# Side-chain recognition at an antibody interface with a HigA antidote protein

The target is a HigA family addiction module antidote protein from Alphaproteobacteria.

Target sequence: MPRTRTHPGEVLREEFMKPLNLSANALALALRVPATRIGDIIRTEKPRAVTADTAIRLARYFGTSPEFWLNLQSAYDLSCTLADRGAAIERDVRPRKEVAA

Starting antibody Fv, numbered sequentially along each chain: VH: DVQLQESGPSLVKPSQTLSLTCSVTGDSKSLLFWSWIRKFPGNRLEYMGYVLSKRITYYNPSLKSRISITRDTSKNQYYLDLNSVTTEDTATYYCANLAQGYWGQGTLVTVSA VL: DIVLTQSPATLSVTPGNSVSLSCRASQSVFNFLHWYQQKSHESPRLLIKYASTLVSGIPSRFRGRGRGTRFRLSINSVETEDFGMYFCQQRLSEPLTFGGGTKLEIK

Predicted complex (target, then binder):
């Protein structure tokens, strides 16, 4: 059974905001985004996806690459989709047959 | 102020594991990412990777599965392990926090029989 | 990997004159391009972040400009302390990569 990967919101909350004692409101102000966006990204239930716009803002503020955030999101999405819909997709889509040389 | 210092052997034999320690002193609470960079003879710089936490690391694909970067937060230390070294791994190794612009002094590691 | 090409490889200059160093990226890095100075036997020192933002404590004779694939570092009225290696670095895409450097030396 594949393990779901960590959502970038958990990483943002646990590895950035907590160690820096940075509130969601303070971060939202620094990023020039609505506070609800940060809250939605870091919540444990149905976290909001980090978009490219948000990834660039986070990268500029924290000194990461934008891809740091987007790669976390992509890994999370893939792991969740495999867990939720992997078997159905396997039934729906057959691999293209190999062509001998 | 924050200071980074690399330590470890200056000479390593081929096929062995190169192990370095980065010791951090000063107020480092705001420094989250810990990177290793190396400078080859001829002034070429290579970004090796970083550690953020036990579960969040990045390694340059050029180093494949040879590299490990870890941390011990209780000792405020960060470690580089590079397996199966060859003479091509001879370089000056730096630990750094790139976001805030802190670099160690660098340590020359020579890989030689 | 994003390749950064610096030119010239070596630049000889008399103190008091001005110089410009080039960095070209193999694909757009927007403004995620930074400049470092490294003197002999020292660590790299960050000069310019995000193409044009001067780091605190760096003399104003240093100036960065550019966006996309073409970047320049200018030094107005070079001083003797400015001689050494200069590297560009991109931080848009992993792995982070550095240019091959430009050596600034006394003429």
């Amino acid at each position: 059974m594949p393990r779901t990967r960590t959502h970038p919101g958990e990483v943002l909350r646990e590895e950035f905001m907590k160690p820096l004692n940075l509130s969601a409101n303070a971060l939202a102000l620094a990023l020039r985004v609505p506070a609800t966006r940060i809250g939605d990204i870091i919540r444990t239930e149905k976290p909001r996806a980090v978009t490219a716009d948000t990834a660039i803002r986070l990268a500029r503020y924290f000194g990461t690459s934008p891809e740091f955030w987007l790669n976390l999101q992509s890994a999370y999405d893939l792991s969740c989709t495999l867990a939720d819909r992997g078997a159905a997709i396997e039934r729906d889509v057959r691999p293209r047959k190999e062509v001998a040389a | 102020d924050v200071q980074l210092q690399e330590s470890g052997p200056s000479l390593v034999k081929p096929s062995q594991t190169l192990s370095l320690t980065c010791s951090v002193t000063g107020d480092s609470k705001s420094l989250l990412f810990w990177s290793w960079i190396r400078k080859f003879p001829g002034n070429r710089l290579e970004y090796m990777g970083y550690v953020l936490s036990k579960r969040i690391t990045y390694y340059n694909p050029s180093l494949k599965s040879r590299i490990s970067i870890t941390r011990d937060t209780s000792k405020n230390q960060y470690y580089l392990d590079l397996n199966s070294v060859t003479t091509e791994d001879t370089a000056t190794y730096y630990c750094a926090n790139l976001a805030q612009g802190y670099w160690g002094q660098g340590t020359l590691v020579t890989v030689s029989a | 990997d994003i390749v950064l090409t610096q030119s010239p490889a070596t630049l000889s200059v008399t103190p008091g004159n001005s110089v410009s160093l080039s960095c070209r990226a193999s694909q757009s890095v927007f403004n995620f391009l930074h400049w470092y100075q490294q003197k002999s036997h020292e660590s790299p020192r960050l000069l310019i972040k995000y193409a044009s933002t001067l780091v605190s404590g760096i003399p104003s004779r240093f100036r960065g400009r550019g966006r996309g694939t073409r970047f320049r570092l200018s030094i107005n009225s070079v001083e003797t302390e400015d001689f050494g290696m200069y590297f560009c670095q991109q931080r848009l895409s992993e792995p982070l990569t550095f240019g091959g450097g430009t050596k600034l030396e006394i003429k």

All structures and effects on binding described here come from computation, not experiment.

## 1. Light-chain position 93

Light-chain Ser93, hydrogen-bonded to target Glu67, changes to Gly. The predicted effect on binding is negligible, and the starting design remains the incumbent.

Glycine only grazes Glu67, while heavy-chain Ser53 gains a hydrogen bond to target Glu15 and light-chain Phe32 reaches target Ile56. The serine's bond appears dispensable or readily offset.

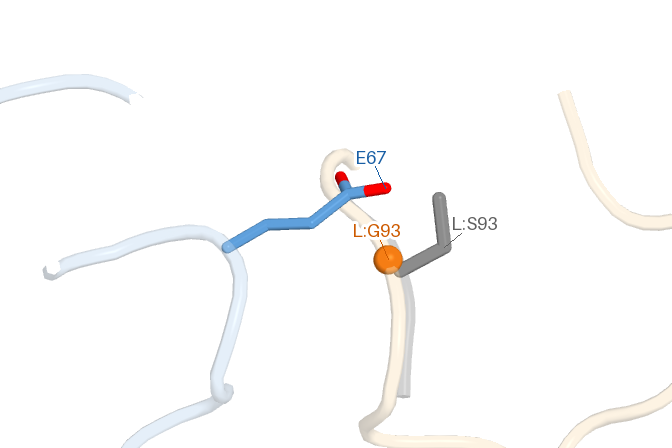
Light-chain Ser93 to Gly beside target Glu67, with the old side chain gray, the new one orange and target residues blue. Throughout, dashed lines are the polar contacts of just the one model drawn; some don't hold up in repeat predictions, and the text doesn't count them.

## 2. Heavy-chain positions 32, 33 and 99

This mutant combines heavy-chain Leu32 to Phe, Phe33 to Pro and Ala99 to Gln. On the target, Leu32 contacts Phe16 and Leu20; Phe33 contacts Phe16, Thr64 and Phe68; and Ala99 contacts Gly63. The mutant is predicted to bind worse and is discarded.

Phe32 adds target Phe62 and Gln99 keeps Gly63, but Pro33 retains only Phe68. Heavy-chain Leu52 and Ile56 also lose hydrophobic contacts. Proline may distort the loop, although no mutation is tested alone.

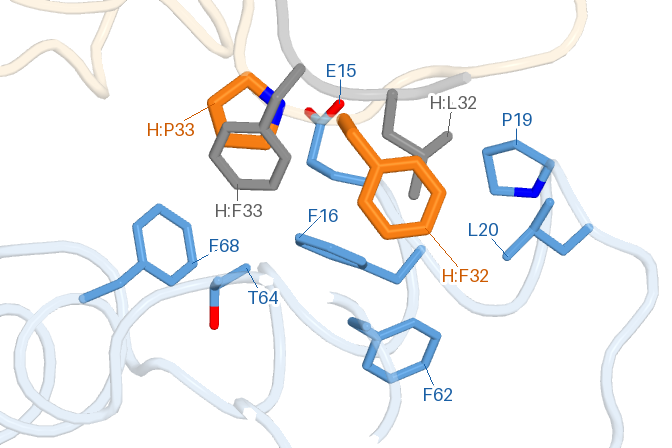
Heavy-chain Leu32 to Phe and Phe33 to Pro, with target residues including Phe16, Leu20, Phe62 and Phe68.

## 3. Heavy-chain position 30 and light-chain position 31

Heavy-chain Ser30 to Ile accompanies light-chain Asn31 to Gln. The original residues brush target Leu20 and Arg60, respectively. Together, the mutations conserve predicted affinity, and the incumbent stays.

Both replacements remain peripheral. Heavy-chain Leu32 leaves target Phe16 and Leu20, but its neighbors Lys29 and Leu31 cover the patch between them, plausibly compensating.

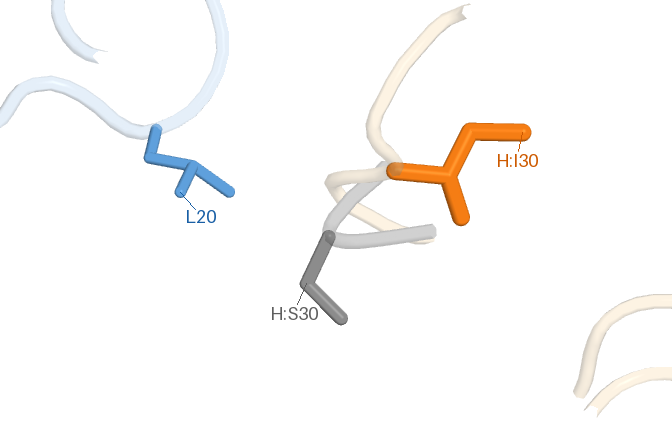
Heavy-chain Ser30 to Ile near target Leu20.

## 4. Heavy-chain position 33 and light-chain position 31

Heavy-chain Phe33 to Leu replaces the ring lying against target Phe16, Thr64 and Phe68, while light-chain Asn31 to Asp alters a residue at the fringe of target Arg60. In silico, affinity improves, and this mutant becomes the incumbent.

Leu33 keeps only Thr64, but Asp31 forms a salt bridge with Arg60, which neither neutral amide could do. Charge pairing is a plausible source of the gain, though the mutations are not separated.

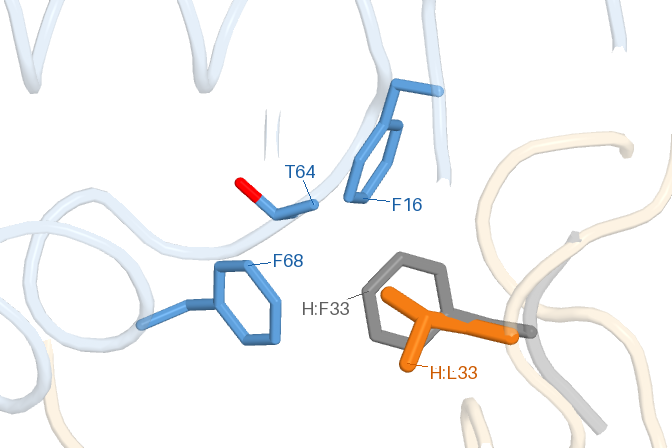
Heavy-chain Phe33 to Leu with target Phe16, Thr64 and Phe68.

## 5. Position 50 of both chains

Heavy-chain Tyr50 to Val and light-chain Tyr50 to Gln remove rings resting on target Phe68 and Arg60, respectively. Predicted binding moves in neither direction, so neither mutation is kept.

Val50 makes no lasting contact, whereas Gln50 hydrogen-bonds to Arg60. Heavy-chain Leu33 gains target Phe16, and light-chain Phe32 gains target Ala59 and Arg60. These additions may balance the lost rings.

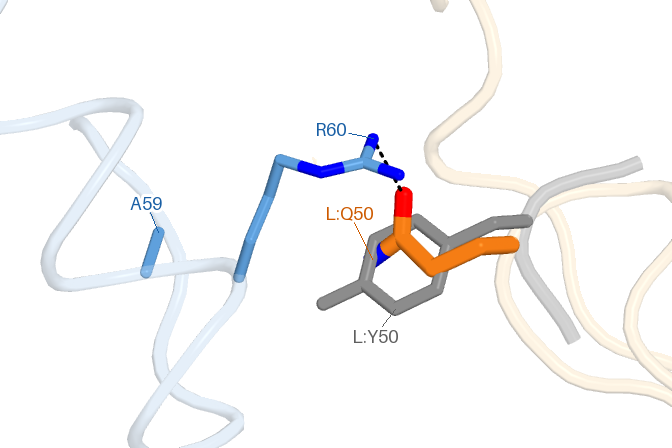
Light-chain Tyr50 to Gln with target Ala59 and Arg60.

## 6. Heavy-chain position 55

Heavy-chain Arg55, close to the similarly charged target Arg3, changes to Ser. The mutant binds worse in the model and is set aside.

Ser55 skims target Arg5 and Thr6. Heavy-chain Leu33 gains target Phe68, but heavy-chain Ile56 loses it and Leu32 loses target Leu20. Disturbed packing may outweigh any relief of repulsion.

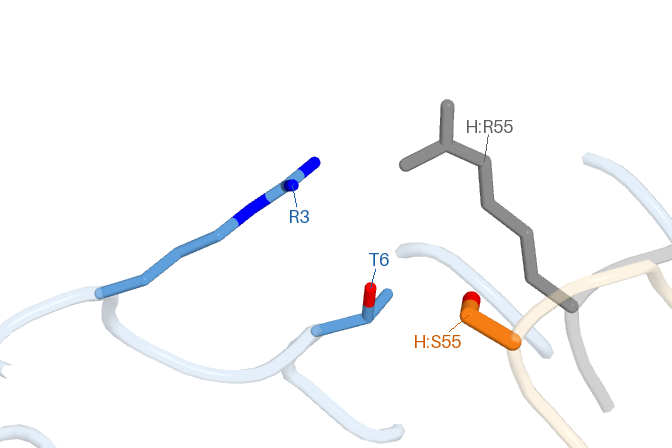
Heavy-chain Arg55 to Ser with target Arg3 and Thr6.

## 7. Light-chain position 32

Light-chain Phe32, in CDR-L1, touches target Ile56 and Pro66 and changes to Trp. Introduced alone, the mutation improves computed affinity and is carried forward.

Trp32 gives up Ile56 but spans target Ala59, Arg60 and Pro66. The broad indole probably suits a surface formed by a methyl group, an arginine side chain and a proline ring.

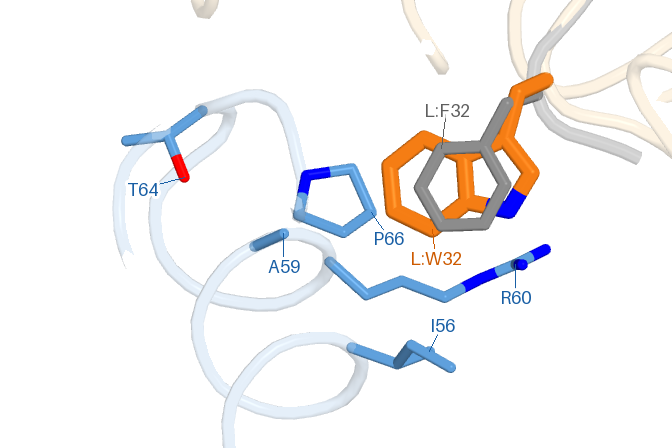
Light-chain Phe32 to Trp with target Ile56, Ala59, Arg60 and Pro66.

## 8. Heavy-chain positions 30, 55 and 99

The heavy-chain mutations are Ser30 to Gly, Arg55 to Asp and Ala99 to Gln. The old residues respectively graze target Leu20, lie near target Arg3 and rest on target Gly63. Modelled affinity is on par with the incumbent's, and none is retained.

Gly30 stays marginal, Asp55 finds no stable partner, and Gln99 adds a hydrogen bond to the Gly63 backbone. Removing a repulsion and adding a bond bring no net benefit in this combination.

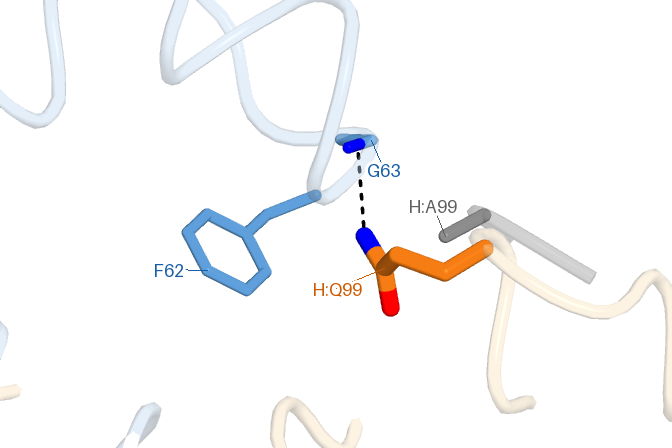
Heavy-chain Ala99 to Gln with target Phe62 and Gly63.

## 9. Heavy-chain position 99 and light-chain positions 50 and 95

Heavy-chain Ala99 to Gln joins light-chain Tyr50 to Trp and Pro95 to Val. Ala99 contacts target Gly63, Tyr50 contacts target Arg60, and Pro95 has no steady partner. The predicted direction of binding is upward, and all three enter the incumbent.

Gln99 again bonds to the Gly63 backbone, Trp50 lies against Arg60, and Val95 stays unengaged. Heavy-chain Arg55 leaves target Arg3, while contacts with target Thr64 and Glu67 lapse. Gln99 brought no gain with different partners in mutant 8, so the credit remains with the combination.

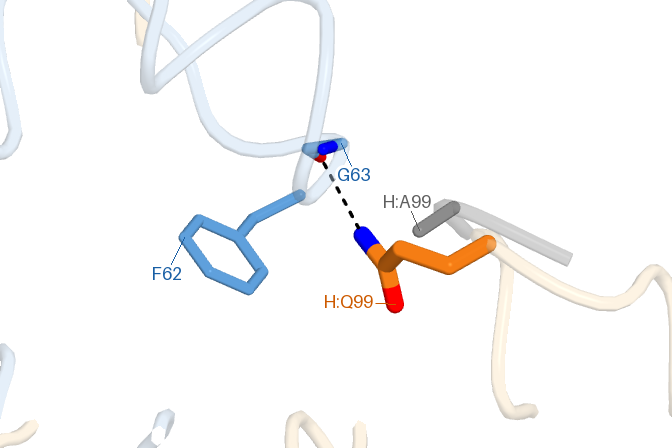
Heavy-chain Ala99 to Gln in this mutant, beside target Phe62 and Gly63.

## 10. Heavy-chain positions 53 and 56 and light-chain position 32

Heavy-chain Ser53 to Phe and Ile56 to Lys accompany light-chain Trp32 to Tyr. On the target, Ser53 grazes Glu15, Ile56 contacts Val11 and Phe68, and Trp32 covers Ala59, Arg60 and Pro66. The mutant is predicted to bind far worse and is dropped.

Phe53 reaches target Pro19, and heavy-chain residues 53, 54 and 56 make backbone hydrogen bonds with Glu15. However, Lys56 loses Phe68 and Tyr32 keeps only Pro66. The new bonds apparently cannot replace the lost packing.

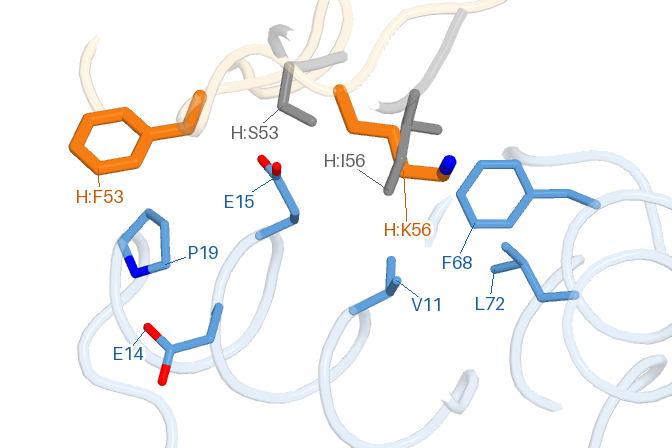
Heavy-chain Ile56 to Lys and Ser53 to Phe with target Val11, Glu15, Pro19 and Phe68.

## 11. Heavy-chain positions 57 and 98

Heavy-chain Thr57 to Asn and Leu98 to Asn change residues with no consistent target contact. Their introduction compromises predicted affinity, and the incumbent stands.

Neither asparagine engages the target, but heavy-chain Gln99 shifts its backbone partner from target Gly63 to Phe62. Direct contacts explain little; Leu98 may help shape CDR-H3.

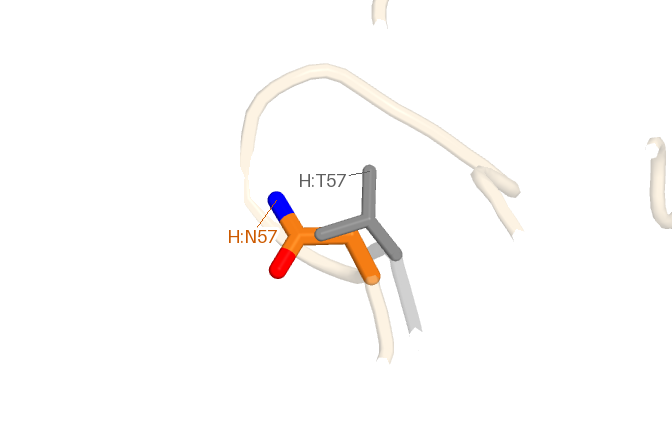
Heavy-chain Thr57 to Asn, with no target residue close enough to draw.

## 12. Heavy-chain position 32

Heavy-chain Leu32, now nestled against target Phe16, Pro19 and Leu20, changes to Val. In silico, affinity declines, so leucine stays.

Val32 reaches only Phe16. Although still hydrophobic, it is probably too short to cover this helical patch.

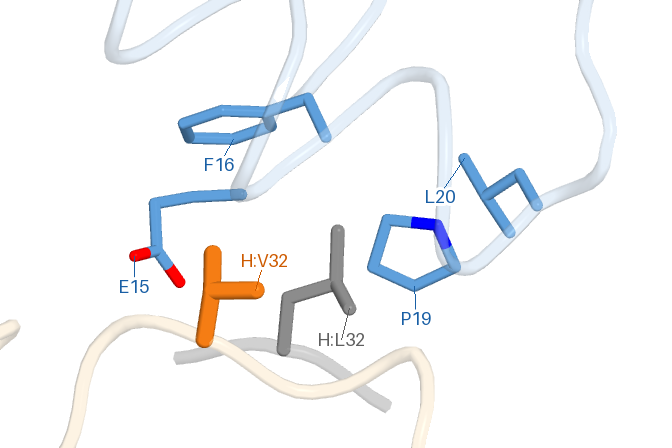
Heavy-chain Leu32 to Val with target Phe16, Pro19 and Leu20.

## 13. Heavy-chain positions 55 and 98 and light-chain position 50

Heavy-chain Arg55 to Asp and Leu98 to Asn accompany light-chain Trp50 to Tyr. Arg55 now brushes target Thr6, Leu98 has no regular partner, and Trp50 contacts target Arg60. Computed binding moves downward, and the mutant is discarded.

Asp55 makes a backbone hydrogen bond with target Arg5, Tyr50 keeps Arg60, and Asn98 remains unengaged. Heavy-chain Leu32 loses target Leu20, and light-chain Leu92 loses target Pro66. Heavy-chain Gln99 switches to target Phe62 as in mutant 11, casting suspicion on the shared Asn98.

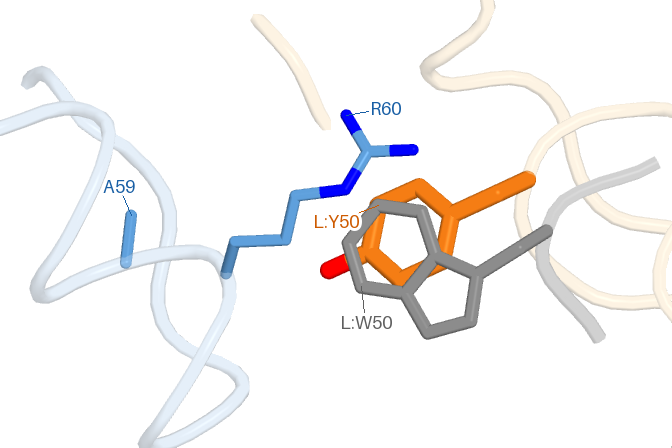
Light-chain Trp50 to Tyr with target Ala59 and Arg60.

## 14. Light-chain position 32

Light-chain Trp32 to Val replaces the indole covering target Ala59, Arg60 and Pro66. The mutant is predicted to bind far worse and is not kept.

Val32 holds none of these contacts, suggesting that hydrophobicity without reach is insufficient.

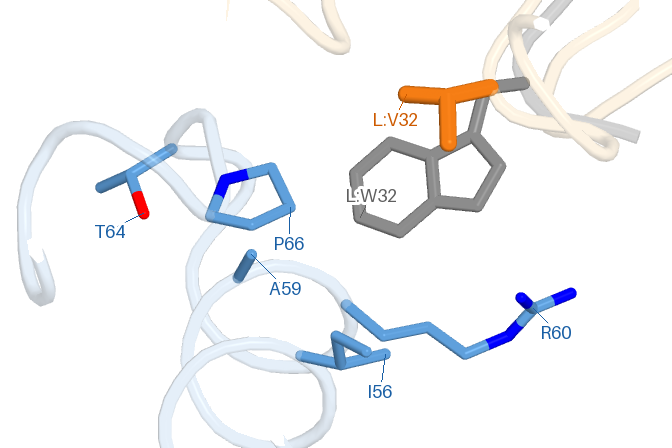
Light-chain Trp32 to Val with target Ala59, Arg60 and Pro66.

## 15. Light-chain position 32

Light-chain Trp32 to His puts a smaller, more polar ring at the same three target residues. The mutation compromises modelled affinity, and tryptophan stays.

His32 preserves only target Pro66. The loss is milder than with valine, consistent with a preference for broad aromatic surface.

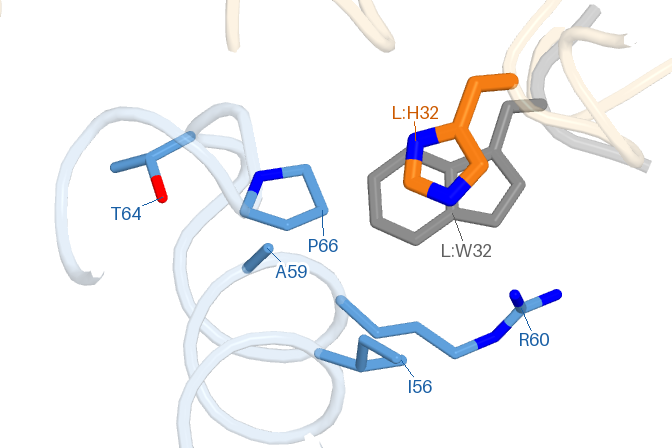
Light-chain Trp32 to His with target Ala59, Arg60 and Pro66.

## 16. Heavy-chain position 57 and light-chain position 50

Heavy-chain Thr57 to Ile alters a residue without steady contacts, and light-chain Trp50 to Tyr exchanges the ring on target Arg60. Predicted affinity is on par with that of the incumbent, which remains.

Ile57 stays unengaged, Tyr50 keeps Arg60, and heavy-chain Leu33 gains target Phe16. Either ring seems adequate, making tyrosine an unlikely main cause of the decline in mutant 13.

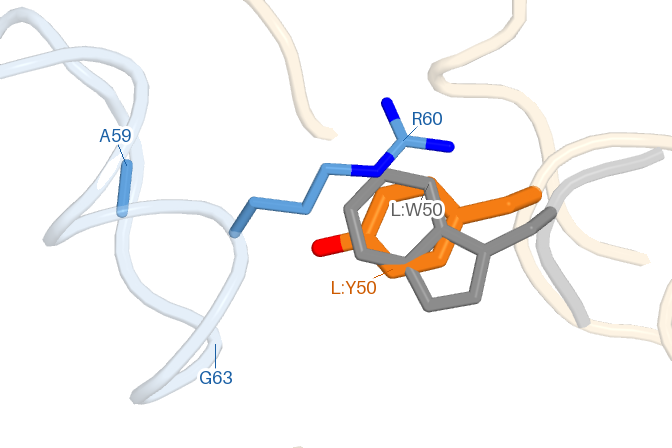
Light-chain Trp50 to Tyr with target Ala59, Arg60 and Gly63.

## The resulting design

Mutant 9 is the best overall, with a confidently modelled interface and far better predicted binding than the start. It carries heavy-chain Phe33 to Leu and Ala99 to Gln, and light-chain Asn31 to Asp, Phe32 to Trp, Tyr50 to Trp and Pro95 to Val.

Final sequence: VH: DVQLQESGPSLVKPSQTLSLTCSVTGDSKSLLLWSWIRKFPGNRLEYMGYVLSKRITYYNPSLKSRISITRDTSKNQYYLDLNSVTTEDTATYYCANLQQGYWGQGTLVTVSA VL: DIVLTQSPATLSVTPGNSVSLSCRASQSVFDWLHWYQQKSHESPRLLIKWASTLVSGIPSRFRGRGRGTRFRLSINSVETEDFGMYFCQQRLSEVLTFGGGTKLEIK

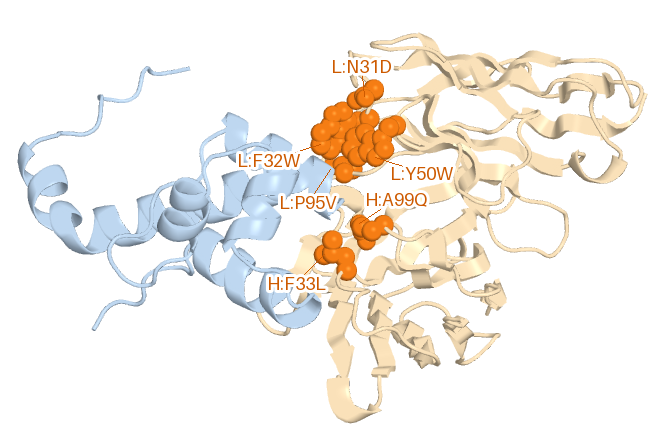
The final complex, with the target pale blue, the binder pale orange and side chains that differ from the start as orange spheres.

## What this target asks of a binder

The predictions most clearly favor tryptophan at light-chain position 32, spanning target Ala59, Arg60 and Pro66. Around it, the favored arrangement has light-chain Asp31 pairing with Arg60, tryptophan or tyrosine at light-chain position 50 against the same arginine, and light-chain Leu92 on Pro66.

On the heavy chain, the predictions favor Leu32 across target Phe16, Pro19 and Leu20. Heavy-chain Tyr50, Leu52 and Ile56 supply nonpolar surface around target Phe68, and Gln99 bonds to the target Gly63 backbone, although their individual contributions are unresolved.

The predictions disfavor smaller side chains at light-chain position 32, valine at heavy-chain position 32 and serine at heavy-chain position 55. Less certainly, they argue against heavy-chain Pro33, Lys56 and Asn98, seen only in combinations. Extra hydrogen bonds or relieved repulsion are not expected to help reliably when they come at the cost of packing.